The target is ribonuclease T1 from Trichophyton.

Target sequence: MKLLSILTFAAAVSAIKCGRNVYSEKQVKDADAAACNHVKSGTHVRRYPHLYKNHEGFFFKGFKGPFYEYPLVKHGIYKGGPPGPDRVIITKGCDRAGEITHTGARLGGFVACSGTT

Starting minibinder sequence: MTEREREEEILRLAQQFFNLYLEIEDNGSASPAQKRKLKRLAKELKKYGSPYDDIIKDRLEQLA

Predicted complex (target, then binder):
């Protein structure tokens, strides 16, 4: 038997978790890129991206605002419809600031997703 | 009205506001009636001096 179980333990793939939703690095990077393209173009899908004023006070790796939020969804890139609870956050310069979710937050606010870097 | 009663009323109104806001986010748009209700809830909360007033203002601006 090949040591596939050992490779599974040794192959740590960076992923984030927002409530019960798990996203790969590729899913996050693709959502960041979509958000970035919209910010640069001045375009929107429904109401996204839009400014995120960071009332929750997230550190965001020390990046300065302004920040923009864009839906992070399980399948493909957000192109309209219900945004779900999860968001990517970028700076105006398209830096990956973090990932946040309504899931588990009080009063419709946000908490940080696990693994956010 | 006691301070406890004031705090309970603030929480009740705030929860109604944020539940409706999240519903609107899921729907992708707000009806005129929903916008009026959000504005009414925000105005009521402001009368109490709610700690949520800055966040509520931002949410209303995002819908405008």
């Amino acid at each position: 038997m090949k040591l596939l179980s050992i490779l599974t333990f040794a192959a740590a793939v960076s992923a984030i978790k927002c409530g019960r939703n798990v996203y790969s690095e590729k899913q996050v990077k693709d959502a960041d890129a979509a958000a970035c393209n919209h910010v640069k173009s001045g375009t929107h899908v429904r109401r996204y991206p839009h400014l995120y004023k960071n009332h929750e006070g997230f550190f965001f790796k020390g990046f300065k605002g302004p920040f923009y939020e864009y839906p992070l969804v399980k399948h493909g890139i957000y192109k309209g419809g219900p945004p779900g609870p999860d968001r990517v956050i970028i700076t105006k310069g398209c830096d990956r600031a973090g990932e946040i979710t309504h899931t588990g937050a009080r009063l419709g606010g946000f908490v940080a997703c696990s693994g956010t870097t | 009205m006691t301070e406890r009663e004031r705090e309970e009323e603030i929480l009740r109104l705030a929860q109604q506001f944020f539940n409706l806001y999240l519903e609107i986010e899921d729907n992708g748009s707000a009806s005129p009636a929903q916008k009026r209700k959000l504005k009414r809830l925000a105005k009521e909360l402001k009368k109490y001096g709610s700690p949520y007033d800055d966040i509520i203002k931002d949410r209303l601006e995002q819908l405008a």

Every structure and outcome here is a computed prediction, with no binding measurement behind it.

## Step 1: Position 62

Gln62, in the binder's third helix, lies against target His50 and hydrogen-bonds to it. What does p.Gln62Phe do?

Prediction: The design ranks about the same, so the starting sequence remains the current lead. Phe62 contacts target Arg47, Tyr48 and His50, and backbone hydrogen bonds link binder residues 62 and 64 to Arg47. These gains may offset the lost bond to His50.

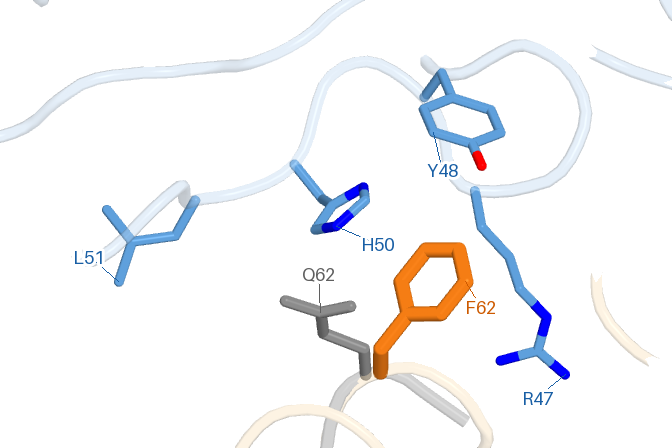
The edit p.Gln62Phe near target Arg47, Tyr48 and His50, with the old side chain gray, the new one orange and target residues blue. In every panel, a dashed line is a polar contact in that particular model; the text counts only contacts that most of the models share.

## Step 2: Positions 22 and 53

Leu22, in the binder's first helix, rests on target His102 and Gly108, while binder Asp53 has no lasting target contact. How does p.Leu22Gly fare with p.Asp53Thr?

Prediction: The pair ranks worse, with no reliable placement on the target. Glycine removes a nonpolar contact and may loosen the helix, although either edit could be responsible.

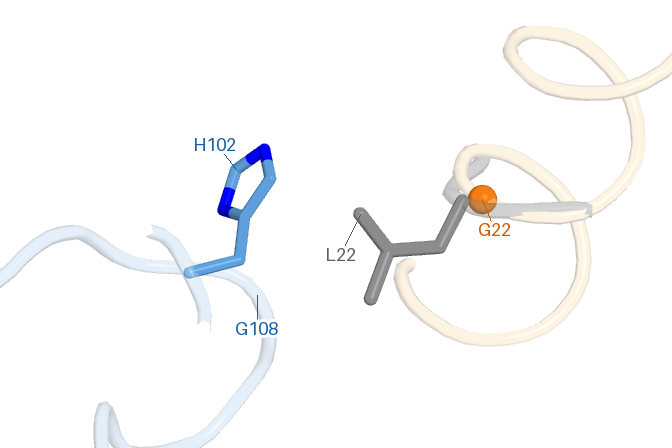
The edit p.Leu22Gly beside target His102 and Gly108.

## Step 3: Position 25

Binder Glu25, in the first helix, forms a salt bridge with target Arg87 and hydrogen bonds with Tyr48 and His102, close to the like-charged Glu69. What follows from p.Glu25Tyr?

Prediction: Predicted affinity falls sharply, and the binding position becomes uncertain. A bulky, neutral ring probably fits this polar site poorly.

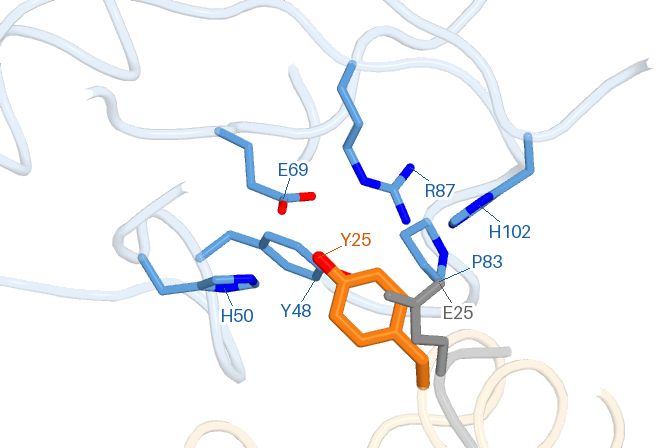
The edit p.Glu25Tyr, overlaid on the earlier pose, among target Tyr48, Glu69, Arg87 and His102.

## Step 4: Positions 22 and 58

Binder Leu22 contacts target His102 and Gly108. Asp58, in the third helix, lies against target Lys53 and His55, with a salt bridge to the former and a hydrogen bond to the latter. What happens with p.Leu22Glu and p.Asp58Leu?

Prediction: This variant ranks far worse and has no dependable docking. It puts charge at a nonpolar contact and removes charge from a polar one, and either could be costly.

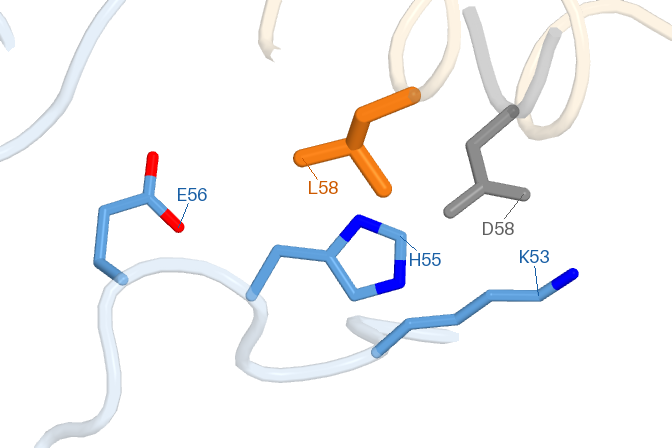
The edit p.Asp58Leu near target Lys53 and His55.

## Step 5: Positions 22 and 25

Binder Leu22 meets target His102 and Gly108, and Glu25 bonds to Tyr48, Arg87 and His102. What is the effect of p.Leu22Phe with p.Glu25Gln?

Prediction: The ranking holds level, and the current lead stays. Phe22 keeps leucine's partners. Gln25 retains only the bond to Tyr48 but leans on target Pro83, and binder Arg59 gains a hydrogen bond to the Gly108 backbone. The salt bridge seems dispensable in this combination, perhaps because the new contacts compensate.

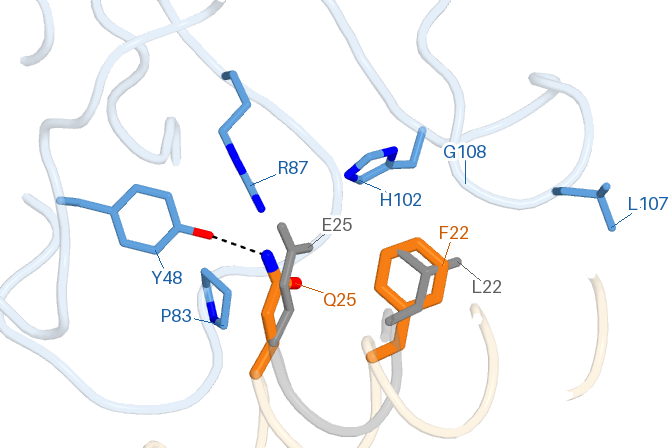
The edits p.Leu22Phe and p.Glu25Gln near target Tyr48, Pro83, Arg87, His102 and Gly108.

## Step 6: Position 26

Asp26, in the binder's first helix, only grazes target Arg46, Pro82, Pro83 and Gly84. How does p.Asp26Asn compare?

Prediction: Predicted affinity is essentially unchanged, and the edit is not kept. Asn26 still skims the target's Pro82 to Gly84 stretch, suggesting that charge here matters little in this design.

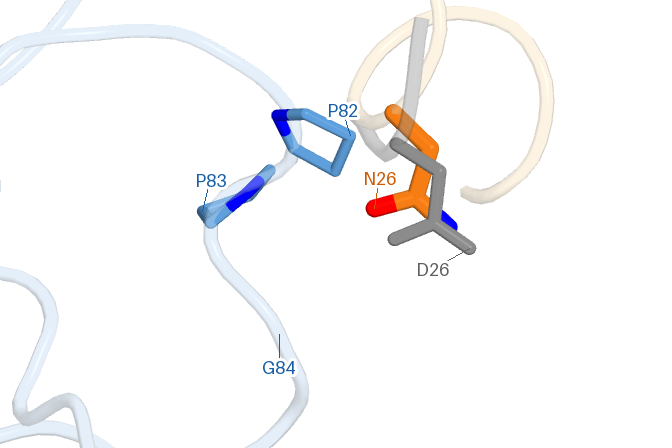
The edit p.Asp26Asn beside target Pro82, Pro83 and Gly84.

## Step 7: Position 26

Binder Asp26 has just those faint contacts with target Arg46 and Pro82 to Gly84. What about p.Asp26Trp?

Prediction: It ranks about even with the current lead, which stays. Trp26 settles against target Pro82. Aromatic rings often stack well on proline, but this contact apparently adds little.

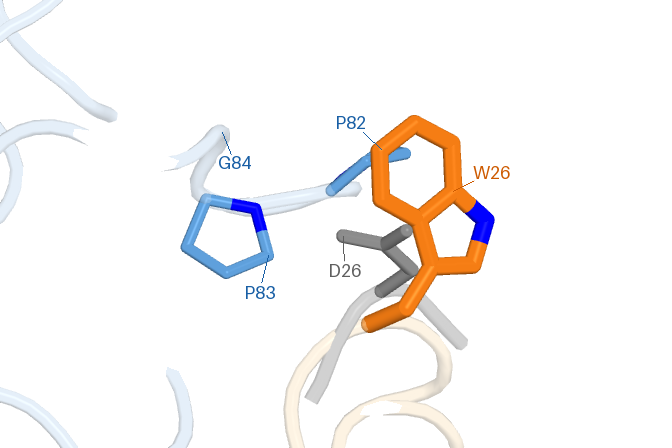
The edit p.Asp26Trp beside target Pro82, Pro83 and Gly84.

## Step 8: Positions 22 and 25

Binder Leu22 touches target His102 and Gly108, next to Glu25's bonds with Tyr48, Arg87 and His102. Where do p.Leu22Tyr and p.Glu25Ile leave the design?

Prediction: It ranks far worse, without a trustworthy binding arrangement. Isoleucine's side chain cannot hydrogen-bond as glutamate or glutamine can, a plausible cause, though tyrosine's hydroxyl may also fit badly.

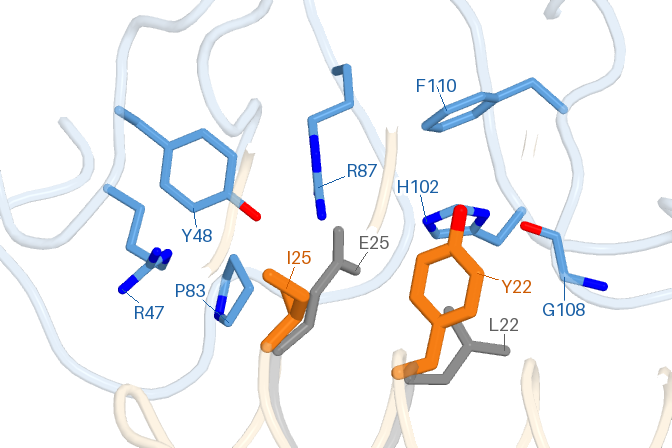
The edits p.Leu22Tyr and p.Glu25Ile, overlaid on the earlier pose, near target Tyr48, Arg87, His102 and Gly108.

## Step 9: Positions 58 and 64

Binder Asp58 bonds to target Lys53 and His55, while the terminal Ala64 makes no persistent contact. What comes of p.Asp58Gln with p.Ala64Tyr?

Prediction: Predicted affinity falls, and the binder's placement is unresolved. Losing the charge opposite Lys53 may contribute, but the effect of Tyr64 cannot be separated out.

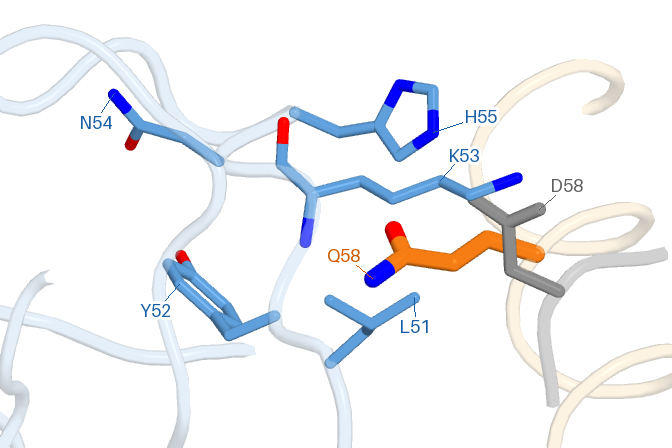
The edit p.Asp58Gln near target Lys53 and His55.

## Step 10: Position 22

Binder Leu22 offers a nonpolar surface to target His102 and Gly108. What does p.Leu22His do?

Prediction: The design ranks worse, and its docking is uncertain. Since phenylalanine was tolerated in step 5, albeit alongside another edit, polarity seems a likelier problem than ring shape.

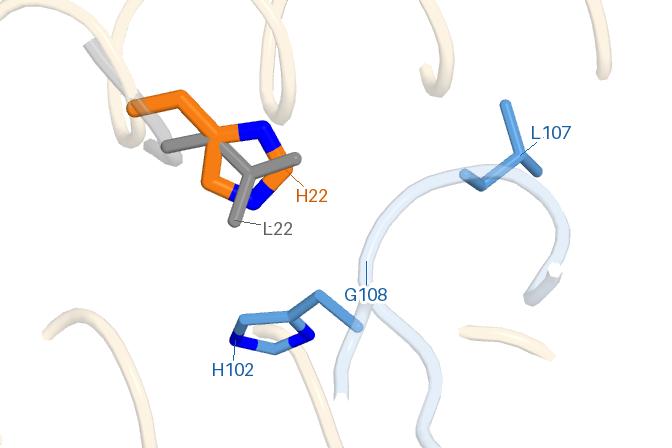
The edit p.Leu22His near target His102, Leu107 and Gly108.

## Step 11: Positions 26 and 61

Binder Asp26 brushes target Arg46 and Pro82 to Gly84, and Glu61, in the third helix, forms a salt bridge with Lys53. How do p.Asp26Asn and p.Glu61Ser fare together?

Prediction: The ranking hardly moves, and neither edit is kept. Asn26 remains peripheral, and Ser61 has no regular target partner. As p.Asp26Asn was neutral alone, the Glu61 salt bridge appears to contribute little.

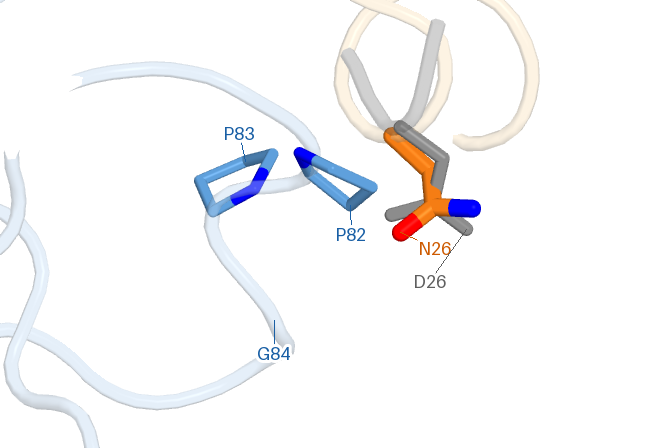
The edit p.Asp26Asn next to target Pro82, Pro83 and Gly84.

## Step 12: Positions 25 and 54

Binder Glu25 bonds to target Tyr48, Arg87 and His102, with Glu69 nearby. Asp54, in the third helix, scarcely reaches target His55. What follows from p.Glu25Asp with p.Asp54Glu?

Prediction: Predicted affinity rises sharply, and this variant becomes the current lead. Asp25 forms salt bridges with both Arg47 and Arg87, and lies against Tyr48 while hydrogen-bonding to it. Binder Asp26 gains a backbone hydrogen bond to target Arg46, though Leu22 loses touch with Gly108.

The shorter acid may sit better between the arginines and farther from Glu69. Glu54 stays marginal, making Asp25 the likelier cause, but neither edit is tested alone.

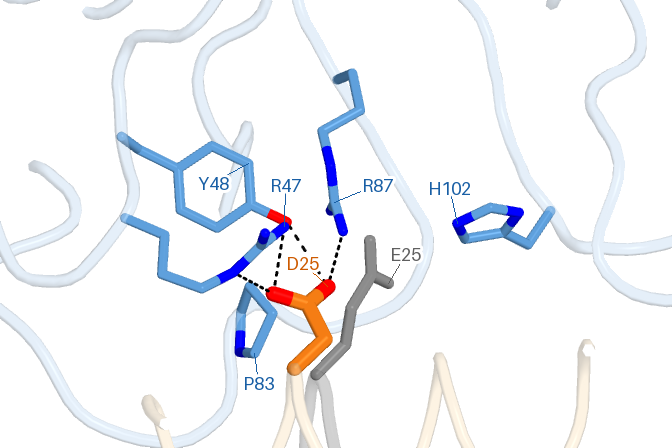
The edit p.Glu25Asp among target Arg47, Tyr48, Arg87 and His102.

## Step 13: Positions 26 and 59

Binder Asp26 now has a backbone hydrogen bond to target Arg46, and Arg59, in the third helix, bonds to the backbone of target Gly108. What is the effect of p.Asp26Glu with p.Arg59Met?

Prediction: The pair ranks far worse than the current lead, and no clear binding position emerges. Methionine cannot replace arginine's hydrogen bond, and Glu26 may disturb the local fit; either could explain the drop.

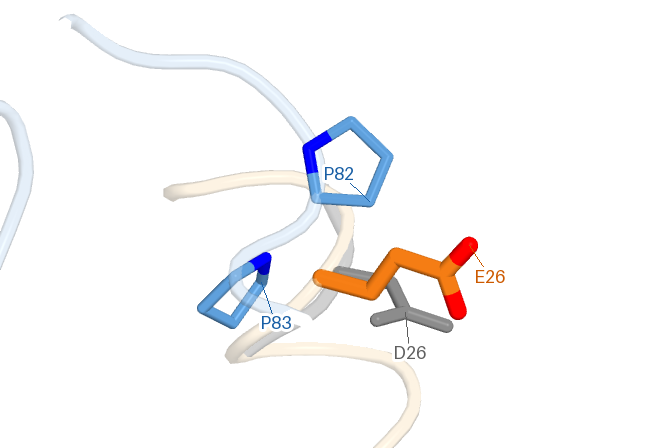
The edit p.Asp26Glu, overlaid on the earlier pose, near target Pro82 and Pro83.

## Step 14: Position 26

Binder Asp26 meets target Arg46 through a backbone hydrogen bond. What happens with p.Asp26Val?

Prediction: Predicted affinity falls steeply, leaving the docking in doubt. Valine branches close to the backbone and may distort this end of the helix. Asparagine and tryptophan were tolerated before step 12, so either branching or the changed interface could account for the difference.

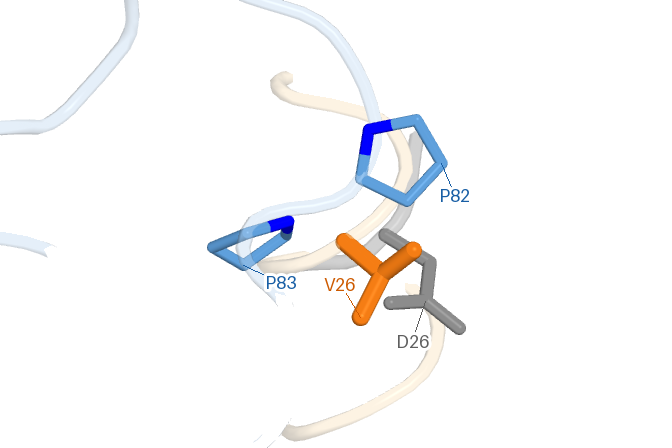
The edit p.Asp26Val, overlaid on the earlier pose, near target Pro82 and Pro83.

## Step 15: Positions 58 and 61

In the current lead, Asp58 rests against target Lys53 and His55, and Glu61 only skims Lys53. How does p.Asp58Glu fare with p.Glu61Gln?

Prediction: This combination ranks worse. Glu58 keeps both contacts and hydrogen-bonds to His55 and the Lys53 backbone, while Gln61 also bonds to Lys53. The contacts do not explain the decline, a reminder that extra hydrogen bonds need not improve a design.

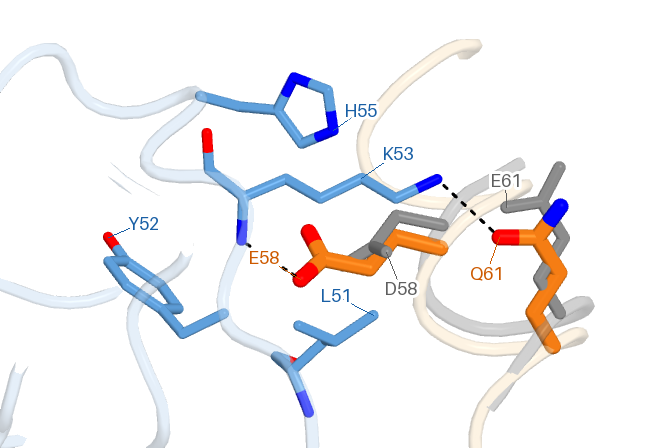
The edits p.Asp58Glu and p.Glu61Gln near target Lys53 and His55.

## Step 16: Positions 25 and 62

Binder Asp25 engages target Arg47, Tyr48 and Arg87, and Gln62 lies against His50 and bonds to it. What comes of p.Asp25Leu with p.Gln62Asn?

Prediction: Predicted affinity falls. The binder shifts, and Leu25 makes only glancing contacts. Binder Asp26 and Asn27 lose their backbone bonds to target Arg46, and Leu63 leaves Arg47. Asn62 preserves the His50 contacts, so losing the polar anchor at 25 is the more probable cause.

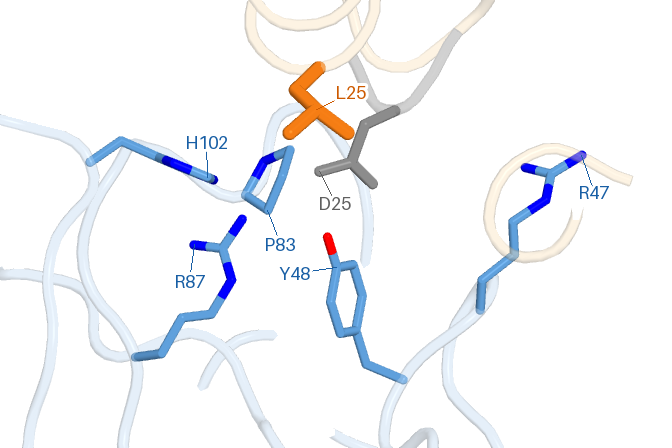
The edit p.Asp25Leu among target Arg47, Tyr48, Pro83 and Arg87.

## Step 17: Position 18

Phe18, in the binder's first helix, sits against target Leu107. What does p.Phe18Gly do?

Prediction: The design ranks far better and becomes the current lead. Gly18 makes only faint contact with Leu107 and Gly108, but binder Ala14 now reaches Leu107 and Leu22 regains Gly108. Glycine usually destabilizes helices, yet here removing the ring may let this target loop settle closer.

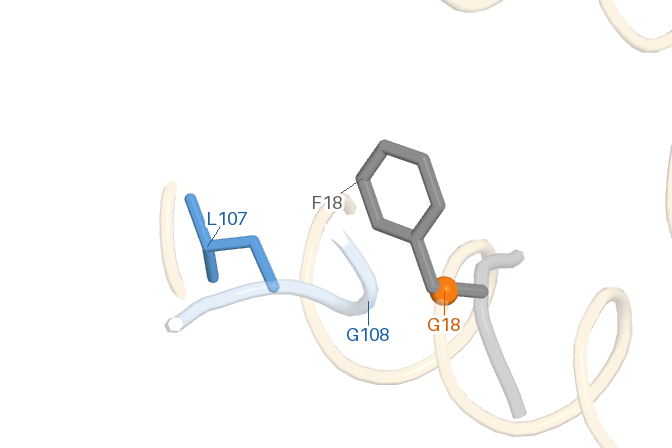
The edit p.Phe18Gly beside target Leu107 and Gly108.

## Step 18: Position 54

Binder Glu54 lies at the fringe of the interface, just brushing target His55. How does p.Glu54Tyr compare?

Prediction: It ranks worse, even though Tyr54 now rests on His55. The contacts leave this unexplained; an acid may simply suit the surroundings, which include target Lys53, better than a large ring.

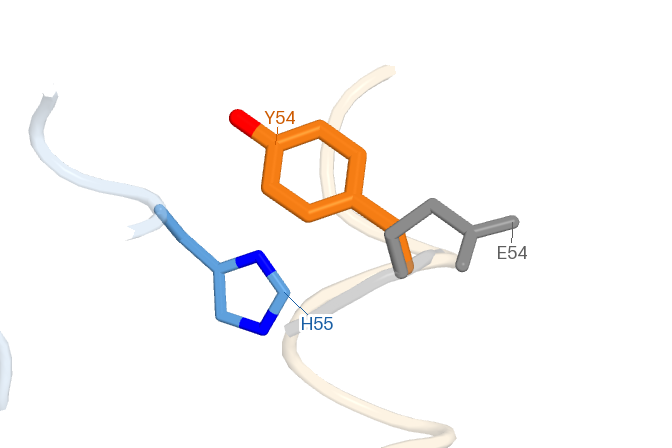
The edit p.Glu54Tyr beside target His55.

## Step 19: Position 55

Ile55, in the binder's third helix, makes a nonpolar contact with target His55. What follows from p.Ile55Val?

Prediction: There is no appreciable change in rank, and the current lead stays. Val55 keeps the contact, so isoleucine's extra carbon seems unnecessary.

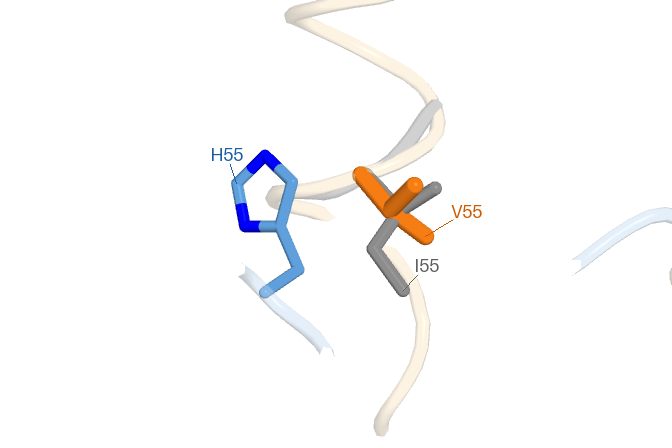
The edit p.Ile55Val beside target His55.

## The final design

The best design comes from step 17 and carries p.Phe18Gly, p.Glu25Asp and p.Asp54Glu. It ranks far better than the start, and its interface is predicted with confidence.

Final sequence: MTEREREEEILRLAQQFGNLYLEIDDNGSASPAQKRKLKRLAKELKKYGSPYDEIIKDRLEQLA

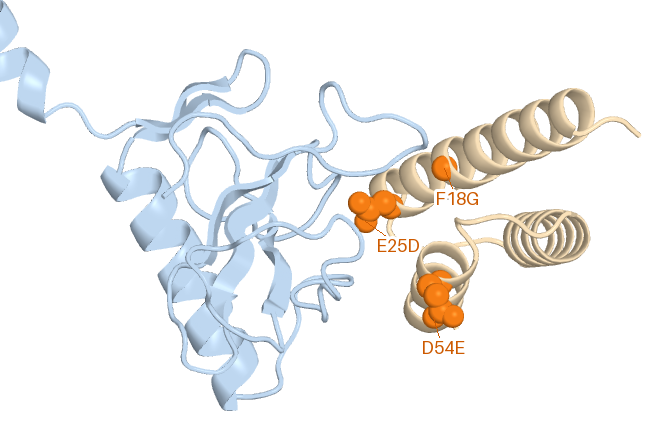
The final complex, with the target pale blue, the binder pale orange and the side chains that differ from the start as orange spheres.

## What this target wants

The predictions favor a short acid at binder position 25, paired with target Arg47 and Arg87 and hydrogen-bonded to Tyr48. Around it, binder Tyr21 bonds to Arg47, and Asp26 and Asn27 make backbone bonds to Arg46. Every variant with tyrosine, isoleucine or leucine at 25 ranks worse, and valine at 26 is strongly disfavored once Asp25 is present.

At the target's Leu107 and Gly108, the predictions favor room and nonpolar contact. Glycine at binder position 18 is preferred to phenylalanine, with Ala14, Gln15 and Tyr52 contacting Leu107. Position 22, against His102 and Gly108, appears to need a nonpolar side chain such as leucine or phenylalanine.

Along the third helix, the favored design has isoleucine or valine at 55 against target His55, Asp58 against Lys53 and His55, and Arg59 bonded to the Gly108 backbone. Gln62 meets His50 and Arg47, and Leu63 rests on Arg47. The case for keeping Asp58 and Arg59 comes only from paired edits, while positions 61 and 62 look more forgiving in the starting design. Avoid adding bulk merely to gain contact: tyrosine at 54 touches more of the target, yet lowers predicted affinity.